Student: The target is DNA replication protein gp18 from Enterobacteriaceae: MRNLTPRQKGTNPRARQTNPRSTVPAFDRERFKETWNCKAKRLGMPTIRSITTSTENGIKRLWSSYLKQCKELGKEPRDIDSILNGYIEHGYQPTQWALGGNPEGKVYGIDTALTQKKIDEILGAGS

The starting nanobody is: QVQLVESGGGLVQAGDSLRVSCAGSGFNFQFRAFGWFRQAPGKEREFVASISSDGSTTYADSVRGRFTISRDNAESMMYLQMNSLKPEDTAVYYCAAAIPFLHELTEPDDFDYWGQGTQVTVSS

The predicted pose of the binder on its target:
């Protein structure tokens, strides 16, 4: 009998739904939704009606990653609305896989765009 | 390490065309925004053109309609095609790279990495 570690994750990370260190500055939530929804309609991705907890965590990941990069470069961060909307409109470029070119034909939405892996790929310097 | 290397500068006559190039390495080229700046002797570095990761472009008024910025992500190259050159275009041309998802980048502080420059001289 083997314990499956991933199943146990569901018990403690949910407390992080209230993790204070992930708080971001106030930003224009309606503008952010509109930015995603306009792009989603152009590309056939799911629109959103609200910013869910999952999306909120993705926004925190993006902002935190950006601040880390600014610190490493010795640069002052730009305003959060410019960063969030610029990432959606100009940074994120969905792959054909994400747009339904996968075996199940699934089209992925905003939470895929805001994964740490995608953020690191887009923000990071190559190796 | 991040490197930007300009090439293609030279001496041309007024009215000629010239293409300068910028080779980028050490980063994910396709996710970066790029710009061209120029600096004439005794003058401040001035914005020429920029291109975002999605291909959106911005030009200084003095070059709009004559210069075209472009990128080739497969070859990790950015270009500036300069047509109808004038003596006032004489300068050292610098390429620069920035955070990829910002657009309408026109200020030197918008850019994080810089090349060493290539001289363009336009004689009358």
């Amino acid at each position: 009998m083997r314990n499956l570690t991933p199943r146990q994750k569901g018990t403690n990370p949910r407390a992080r739904q209230t993790n204070p260190r992930s708080t971001v500055p106030a930003f224009d939530r309606e503008r952010f939704k509109e930015t995603w929804n306009c792009k989603a309609k152009r590309l056939g991705m799911p629109t959103i009606r609200s910013i869910t907890t999952s999306t909120e965590n993705g926004i925190k990941r993006l902002w935190s990653s950006y601040l880390k990069q600014c610190k490493e470069l010795g640069k002052e961060p730009r305003d959060i609305d410019s960063i969030l909307n610029g990432y959606i409109e100009h940074g994120y470029q969905p792959t054909q896989w994400a747009l339904g070119g996968n075996p199940e034909g699934k089209v992925y939405g905003i939470d895929t765009a805001l994964t740490q892996k995608k953020i690191d790929e887009i923000l990071g310097a190559g190796s | 390490q991040v490197q930007l290397v300009e090439s293609g500068g030279g001496l041309v006559q007024a009215g000629d065309s010239l293409r300068v190039s910028c080779a980028g390495s050490g980063f994910n080229f396709q996710f970066r925004a790029f710009g061209w700046f120029r600096q004439a002797p005794g003058k401040e570095r001035e914005f020429v053109a920029s291109i975002s990761s999605d291909g959106s472009t911005t030009y200084a008024d003095s070059v709009r309609g004559r210069f075209t910025i472009s990128r080739d992500n497969a070859e990790s190259m950015m270009y500036l095609q300069m047509n109808s050159l004038k003596p006032e275009d004489t300068a050292v041309y610098y390429c620069a790279a920035a955070i990829p998802f910002l657009h309408e980048l026109t200020e030197p502080d918008d850019f994080d990495y810089w090349g060493q420059g290539t001289q363009v001289t336009v004689s009358s």

Tutor: All the structures and outcomes we discuss are computed predictions, unverified by measurement.

Student: Is the binder mutation D109N, numbering sequentially along each chain, predicted to reduce binding?

Tutor: No, predicted binding holds, and the starting design remains the running best. D109, in CDR3, hydrogen-bonds through its backbone to the target's K75, whereas asparagine only grazes that lysine. This bond appears dispensable.

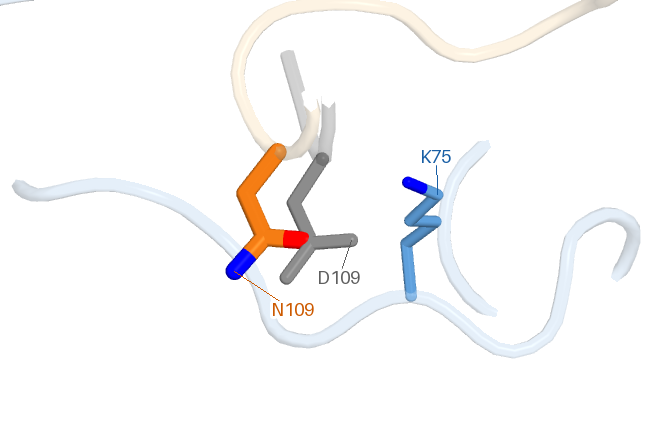
D109N beside target K75, with the old side chain gray, the new one orange and target residues blue. The close-ups each come from a single predicted structure, whose polar contacts are dashed; the description keeps to bonds found in a majority of the models.

Student: Is R32P predicted to strengthen or weaken binding?

Tutor: Neither; predicted binding stays about the same, so we keep arginine. This CDR1 residue only brushes target L123 and G124, and proline makes no lasting contact. There is probably little to lose here.

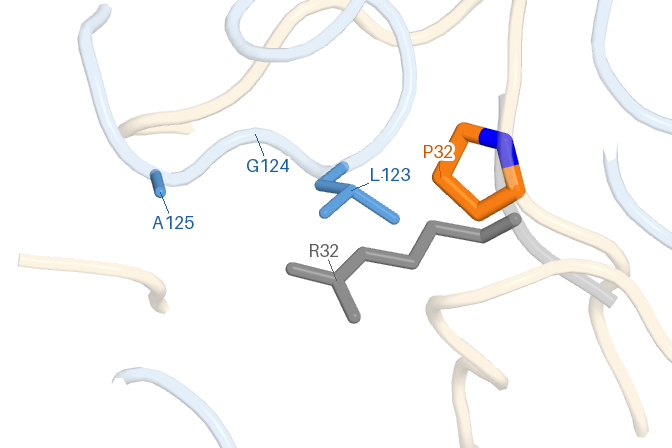
R32P near target L123, G124 and A125.

Student: Would ordering the candidate with F27V, R32L and D110E give me a better binder?

Tutor: No, a worse one is predicted, and it is set aside. In the running best, CDR1's F27 and R32 lightly touch the target stretch from L123 to A125, while CDR3's D110 forms a salt bridge with target R78. The candidate cannot be placed reliably on the target, so its contacts cannot tell us which mutation hurts.

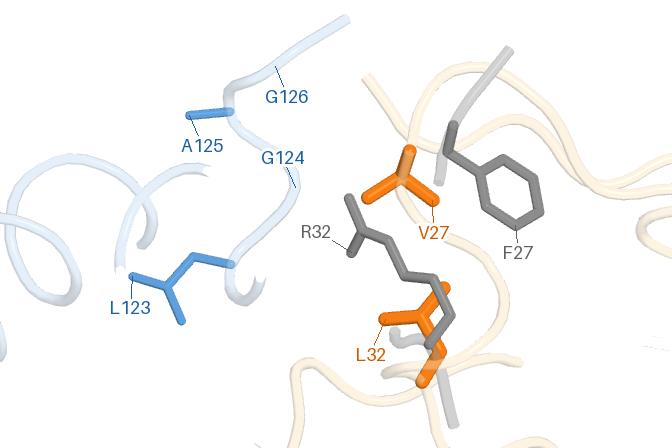
R32L and F27V beside target L123 through G126.

Student: Does R32H make the modelled association less stable?

Tutor: No, predicted stability is about the same, and the running best stands. Histidine skims target I122, L123 and G124, much as arginine skims the last two. The backbones of binder Q30 and S53 gain hydrogen bonds to target Q93, without an evident net benefit.

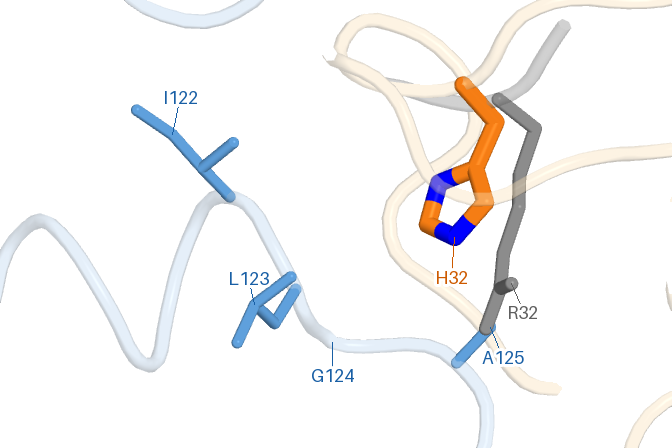
R32H beside target I122 through A125.

Student: Is the candidate with L102P, F111E and D112E predicted to bind more strongly?

Tutor: No, it is predicted to bind more weakly, and we drop it. All three positions are in CDR3. Beforehand, L102 rests against target R78, F111's backbone bonds to target K75, and D112 meets target L73 while forming a salt bridge with K75. No dependable arrangement emerges afterwards. Proline might distort the loop, or the glutamates might fit poorly, but their effects cannot be separated.

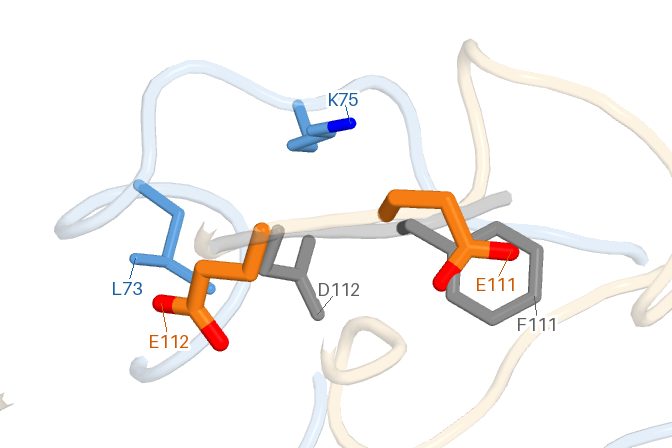
D112E and F111E near target L73 and K75, with the candidate laid onto the earlier design's pose.

Student: Could you help me understand how F31Y with H103D affects recognition of the target?

Tutor: Predicted recognition improves, making this the running best. In CDR1, tyrosine keeps phenylalanine's packing against target E121 and I122 and adds a hydrogen bond to E121, plausibly through its hydroxyl. In CDR3, H103 packs against and bonds to target H90, which aspartate hardly reaches. The tyrosine's gain may outweigh that loss, though neither mutation is tested alone.

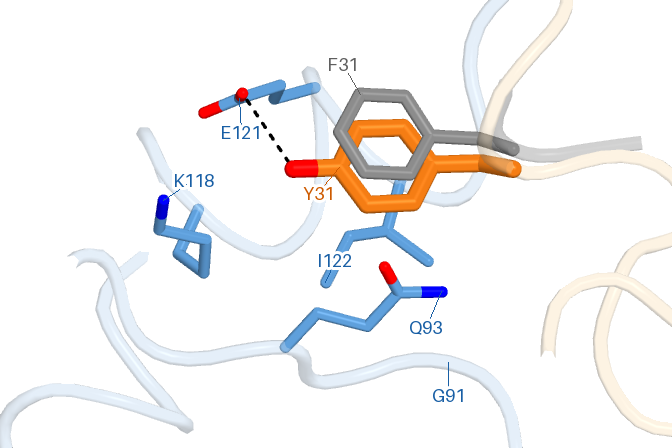
F31Y among target G91, Q93, K118, E121 and I122.

Student: Are F27L, F111Y and Y113L together expected to reduce binding?

Tutor: Yes, predicted binding falls, so none is kept. In the running best, F27 has no persistent target contact, F111's backbone bonds to target K75, and CDR3's Y113 lies against target L73. The candidate's placement is too uncertain to read. Losing aromatic rings could disturb packing or loop support, but that is conjecture.

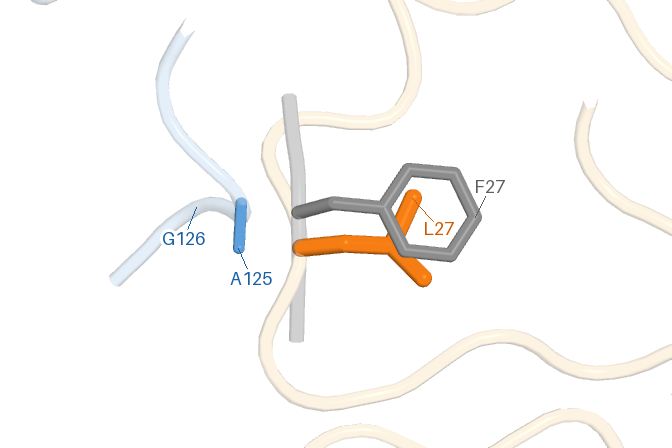
F27L near target A125 and G126.

Student: Should Y31N with D54Y strengthen or weaken binding?

Tutor: The pair is predicted to weaken it and is discarded. The small asparagine gives up tyrosine's hydrogen bond and packing, leaving only glancing contact with target E121 and I122. In CDR2, Y54 packs against target H90, which aspartate only brushes. The binder also shifts, losing its S53 bond to the H90 backbone and its D112 salt bridge to target K75. The new packing apparently cannot compensate.

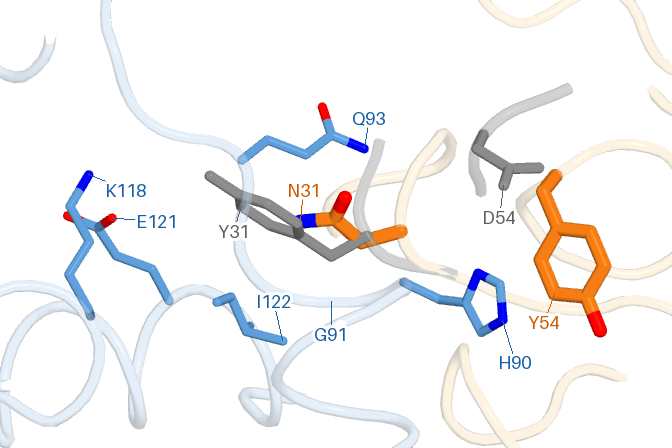
Y31N and D54Y with target H90, G91, Q93, K118, E121 and I122.

Student: Would S53G be a better binder to order than the running best?

Tutor: No, an equivalent one is predicted, so serine stays. This CDR2 position trades a hydrogen bond to the target's H90 backbone for one from its own backbone to target Q93. Elsewhere, binder R32 bonds to the target's G124 backbone and binder D54 settles against H90, while binder Y113 loses its packing with target L73. These changes may roughly cancel.

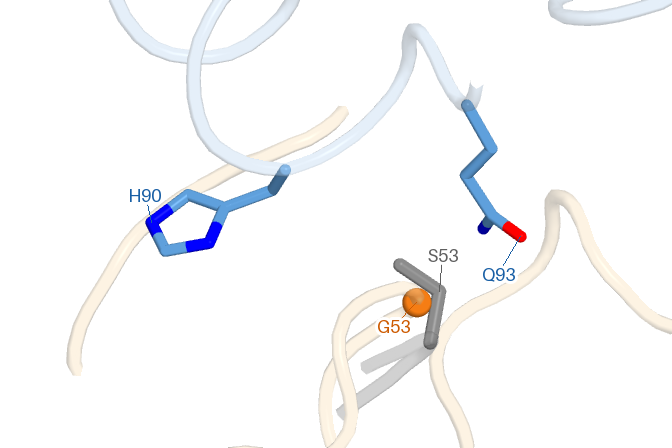
S53G beside target H90 and Q93.

Student: Is F27W expected to destabilise the association?

Tutor: No, computed stability is about the same, and we retain phenylalanine. The larger tryptophan reaches target A125, where phenylalanine has no regular contact, but packing against that small side chain seems to add little.

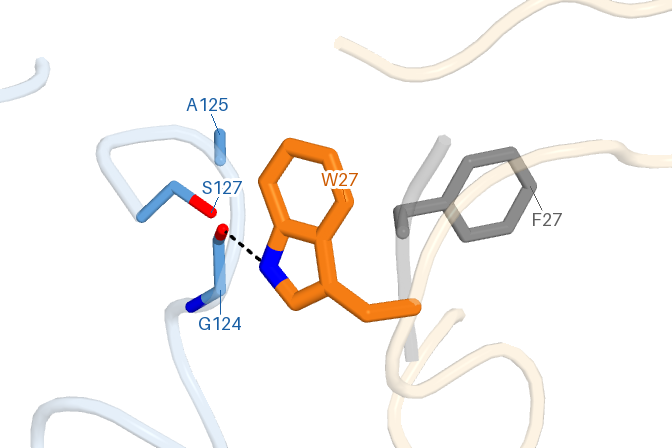
F27W near target G124, A125 and S127, with the old binder laid onto the new pose.

Student: Do Y31N, R32N and L102F give stronger predicted binding?

Tutor: No, predicted binding is weaker, and the running best is unchanged. N31 bonds to the target's E121 backbone but lacks tyrosine's packing. N32 loses arginine's bond to the target's L123 backbone, and binder S53 loses its bond to target H90. Phenylalanine at 102 extends leucine's contact with target R78 to Y66, S82 and I83. The CDR1 losses may dominate, leaving the merit of L102F unknown.

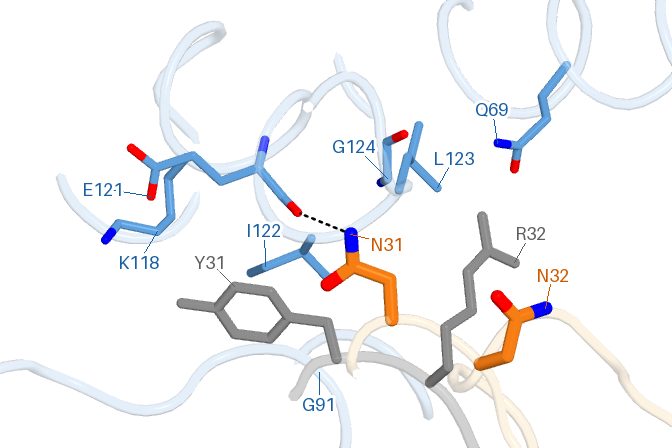
Y31N and R32N amid target residues including E121, I122, L123 and G124.

Student: I wonder what S53T does to recognition.

Tutor: Recognition is predicted to improve, and this candidate becomes the running best. Threonine retains a hydroxyl and the hydrogen bond to the target's H90 backbone. Binder P100 now packs against H90, and binder R32 gains a bond to the target's G124 backbone. The extra methyl group may restrict local motion and help seat the neighbouring loops.

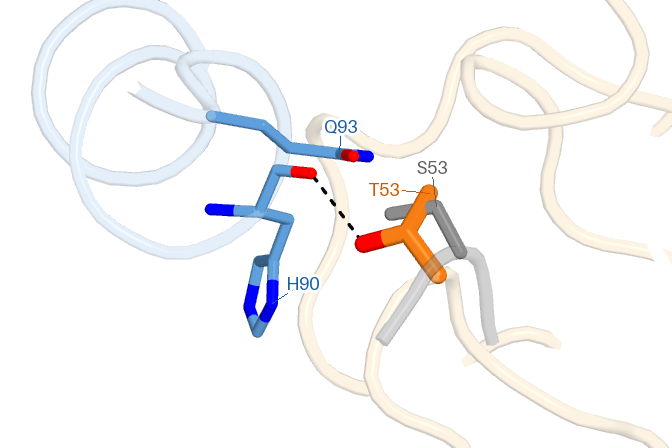
S53T beside target H90 and Q93.

Student: Does I99L reduce predicted binding?

Tutor: No, predicted binding increases, so leucine joins the running best. Both side chains sit in CDR3 against target Y66 and L123, and binder R32 actually loses its bond to target G124. The contacts therefore don't explain the gain. Leucine branches farther from the backbone and may fit this hydrophobic patch more comfortably.

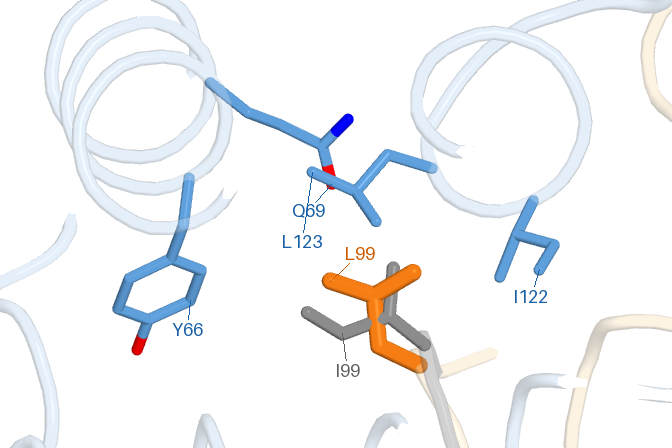
I99L among target Y66, Q69, I122 and L123.

Student: Is F101V with D109W predicted to strengthen or weaken binding?

Tutor: It is predicted to weaken it, and neither mutation carries forward. CDR3's F101 spreads across target I83, G86, Y87, I122 and L123, whereas valine reaches only I83 and Y87. W109 preserves the backbone bond to target K75, and binder R32 regains its bond to target G124. An underfilled hydrophobic site is the likeliest cause, although valine's effect is not isolated.

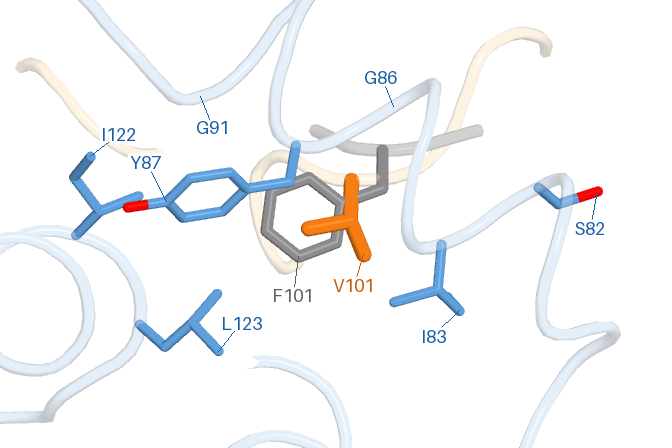
F101V with target S82, I83, G86, Y87, G91, I122 and L123.

Student: Would ordering F27D with D110E get me a better binder?

Tutor: No, a far worse one is predicted, and it is rejected. D27 loses phenylalanine's faint contact with target G124 through G126. E110 keeps the negative charge but loses the salt bridge to target R78, suggesting that length matters. Binder N28, Q30 and R32 also lose hydrogen bonds to target E121, Q93 and I122, respectively. New packing by N28 against target G124 and by binder L99 against target Q69 does not rescue it. A charge at 27 might unsettle CDR1, but either mutation could be responsible.

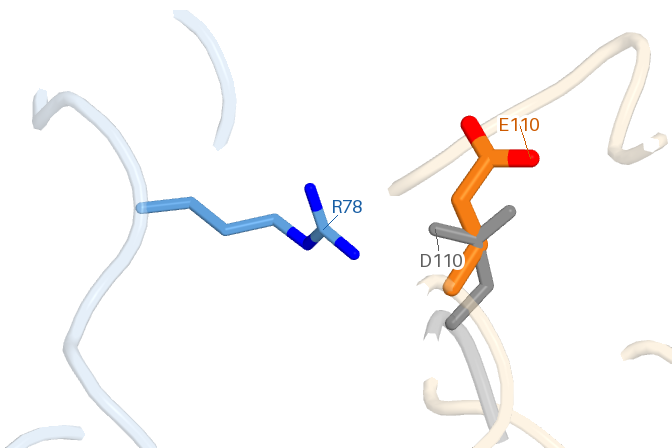
D110E beside target R78.

Student: Do N28I, S52N and A98S make the modelled complex less stable?

Tutor: No, its predicted stability is comparable, so the running best stays. In CDR1, I28 gives up asparagine's bond to the target's E121 backbone and only grazes that residue. N52 in CDR2 gains a faint contact with target H90, while position 98 in CDR3 has no consistent contact either way. The N28 bond seems expendable in this combination.

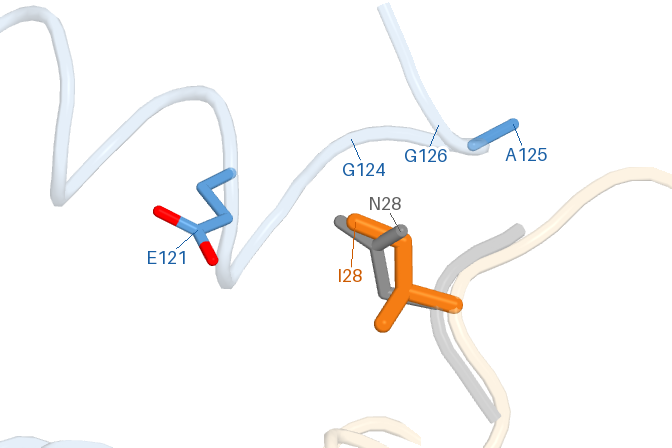
N28I near target E121, G124, A125 and G126.

Student: Is the candidate with N28I, Q30I and R32K predicted to bind more strongly?

Tutor: Yes, predicted binding is stronger, and it becomes the running best. Within CDR1, I28 replaces a hydrogen bond with packing against target E121. I30 keeps the backbone bond to target Q93 but loses glutamine's side-chain bond. K32 holds the target's L123 backbone, where arginine also holds that of I122. Binder D109 gains a salt bridge with target K75, while binder Y31 loses its bond to E121. Packing and charge pairing may outweigh the lost bonds, but no single mutation can take the credit.

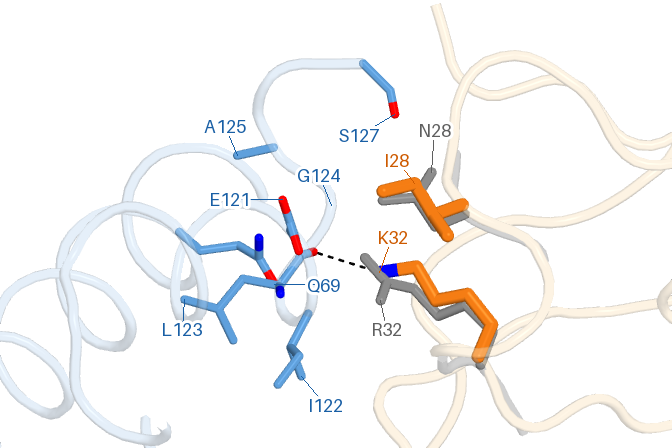
R32K and N28I with target residues including Q69, E121, I122 and L123.

Student: Which design comes out best overall?

Tutor: That candidate, which carries N28I, Q30I, F31Y, R32K, S53T, I99L and H103D. It is predicted to bind far better than the start, and its interface is modelled with confidence. Its sequence is: QVQLVESGGGLVQAGDSLRVSCAGSGFIFIYKAFGWFRQAPGKEREFVASISTDGSTTYADSVRGRFTISRDNAESMMYLQMNSLKPEDTAVYYCAAALPFLDELTEPDDFDYWGQGTQVTVSS

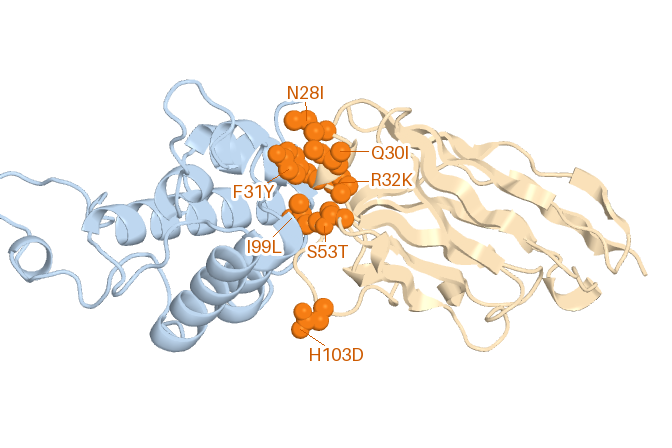
The whole final complex, with the target pale blue, the binder pale orange and side chains that differ from the start as orange spheres.

Student: What does this target want from a binder?

Tutor: The predictions favor a hydrophobic centre in CDR3: a large aromatic at 101 against target I83, Y87, I122 and L123, leucine at 99 against target Y66 and L123, and P100 against target H90. Beside it, binder aspartates 109, 110 and 112 pair with target K75 and R78, though 109 tolerates asparagine in the starting design.

In CDR2, they favor threonine at 53, bonding to the target's H90 backbone. In CDR1, they favor an aromatic at 31 against target E121 and I122, along with isoleucines at 28 and 30 and lysine at 32 as a group.

They argue against shrinking binder positions 31 or 101, lengthening D110, removing the aromatic at 27, or combining proline at 102 with glutamates at 111 and 112. Each warning comes from candidates with several mutations, so the support for T53 and L99, each tested alone, is firmer.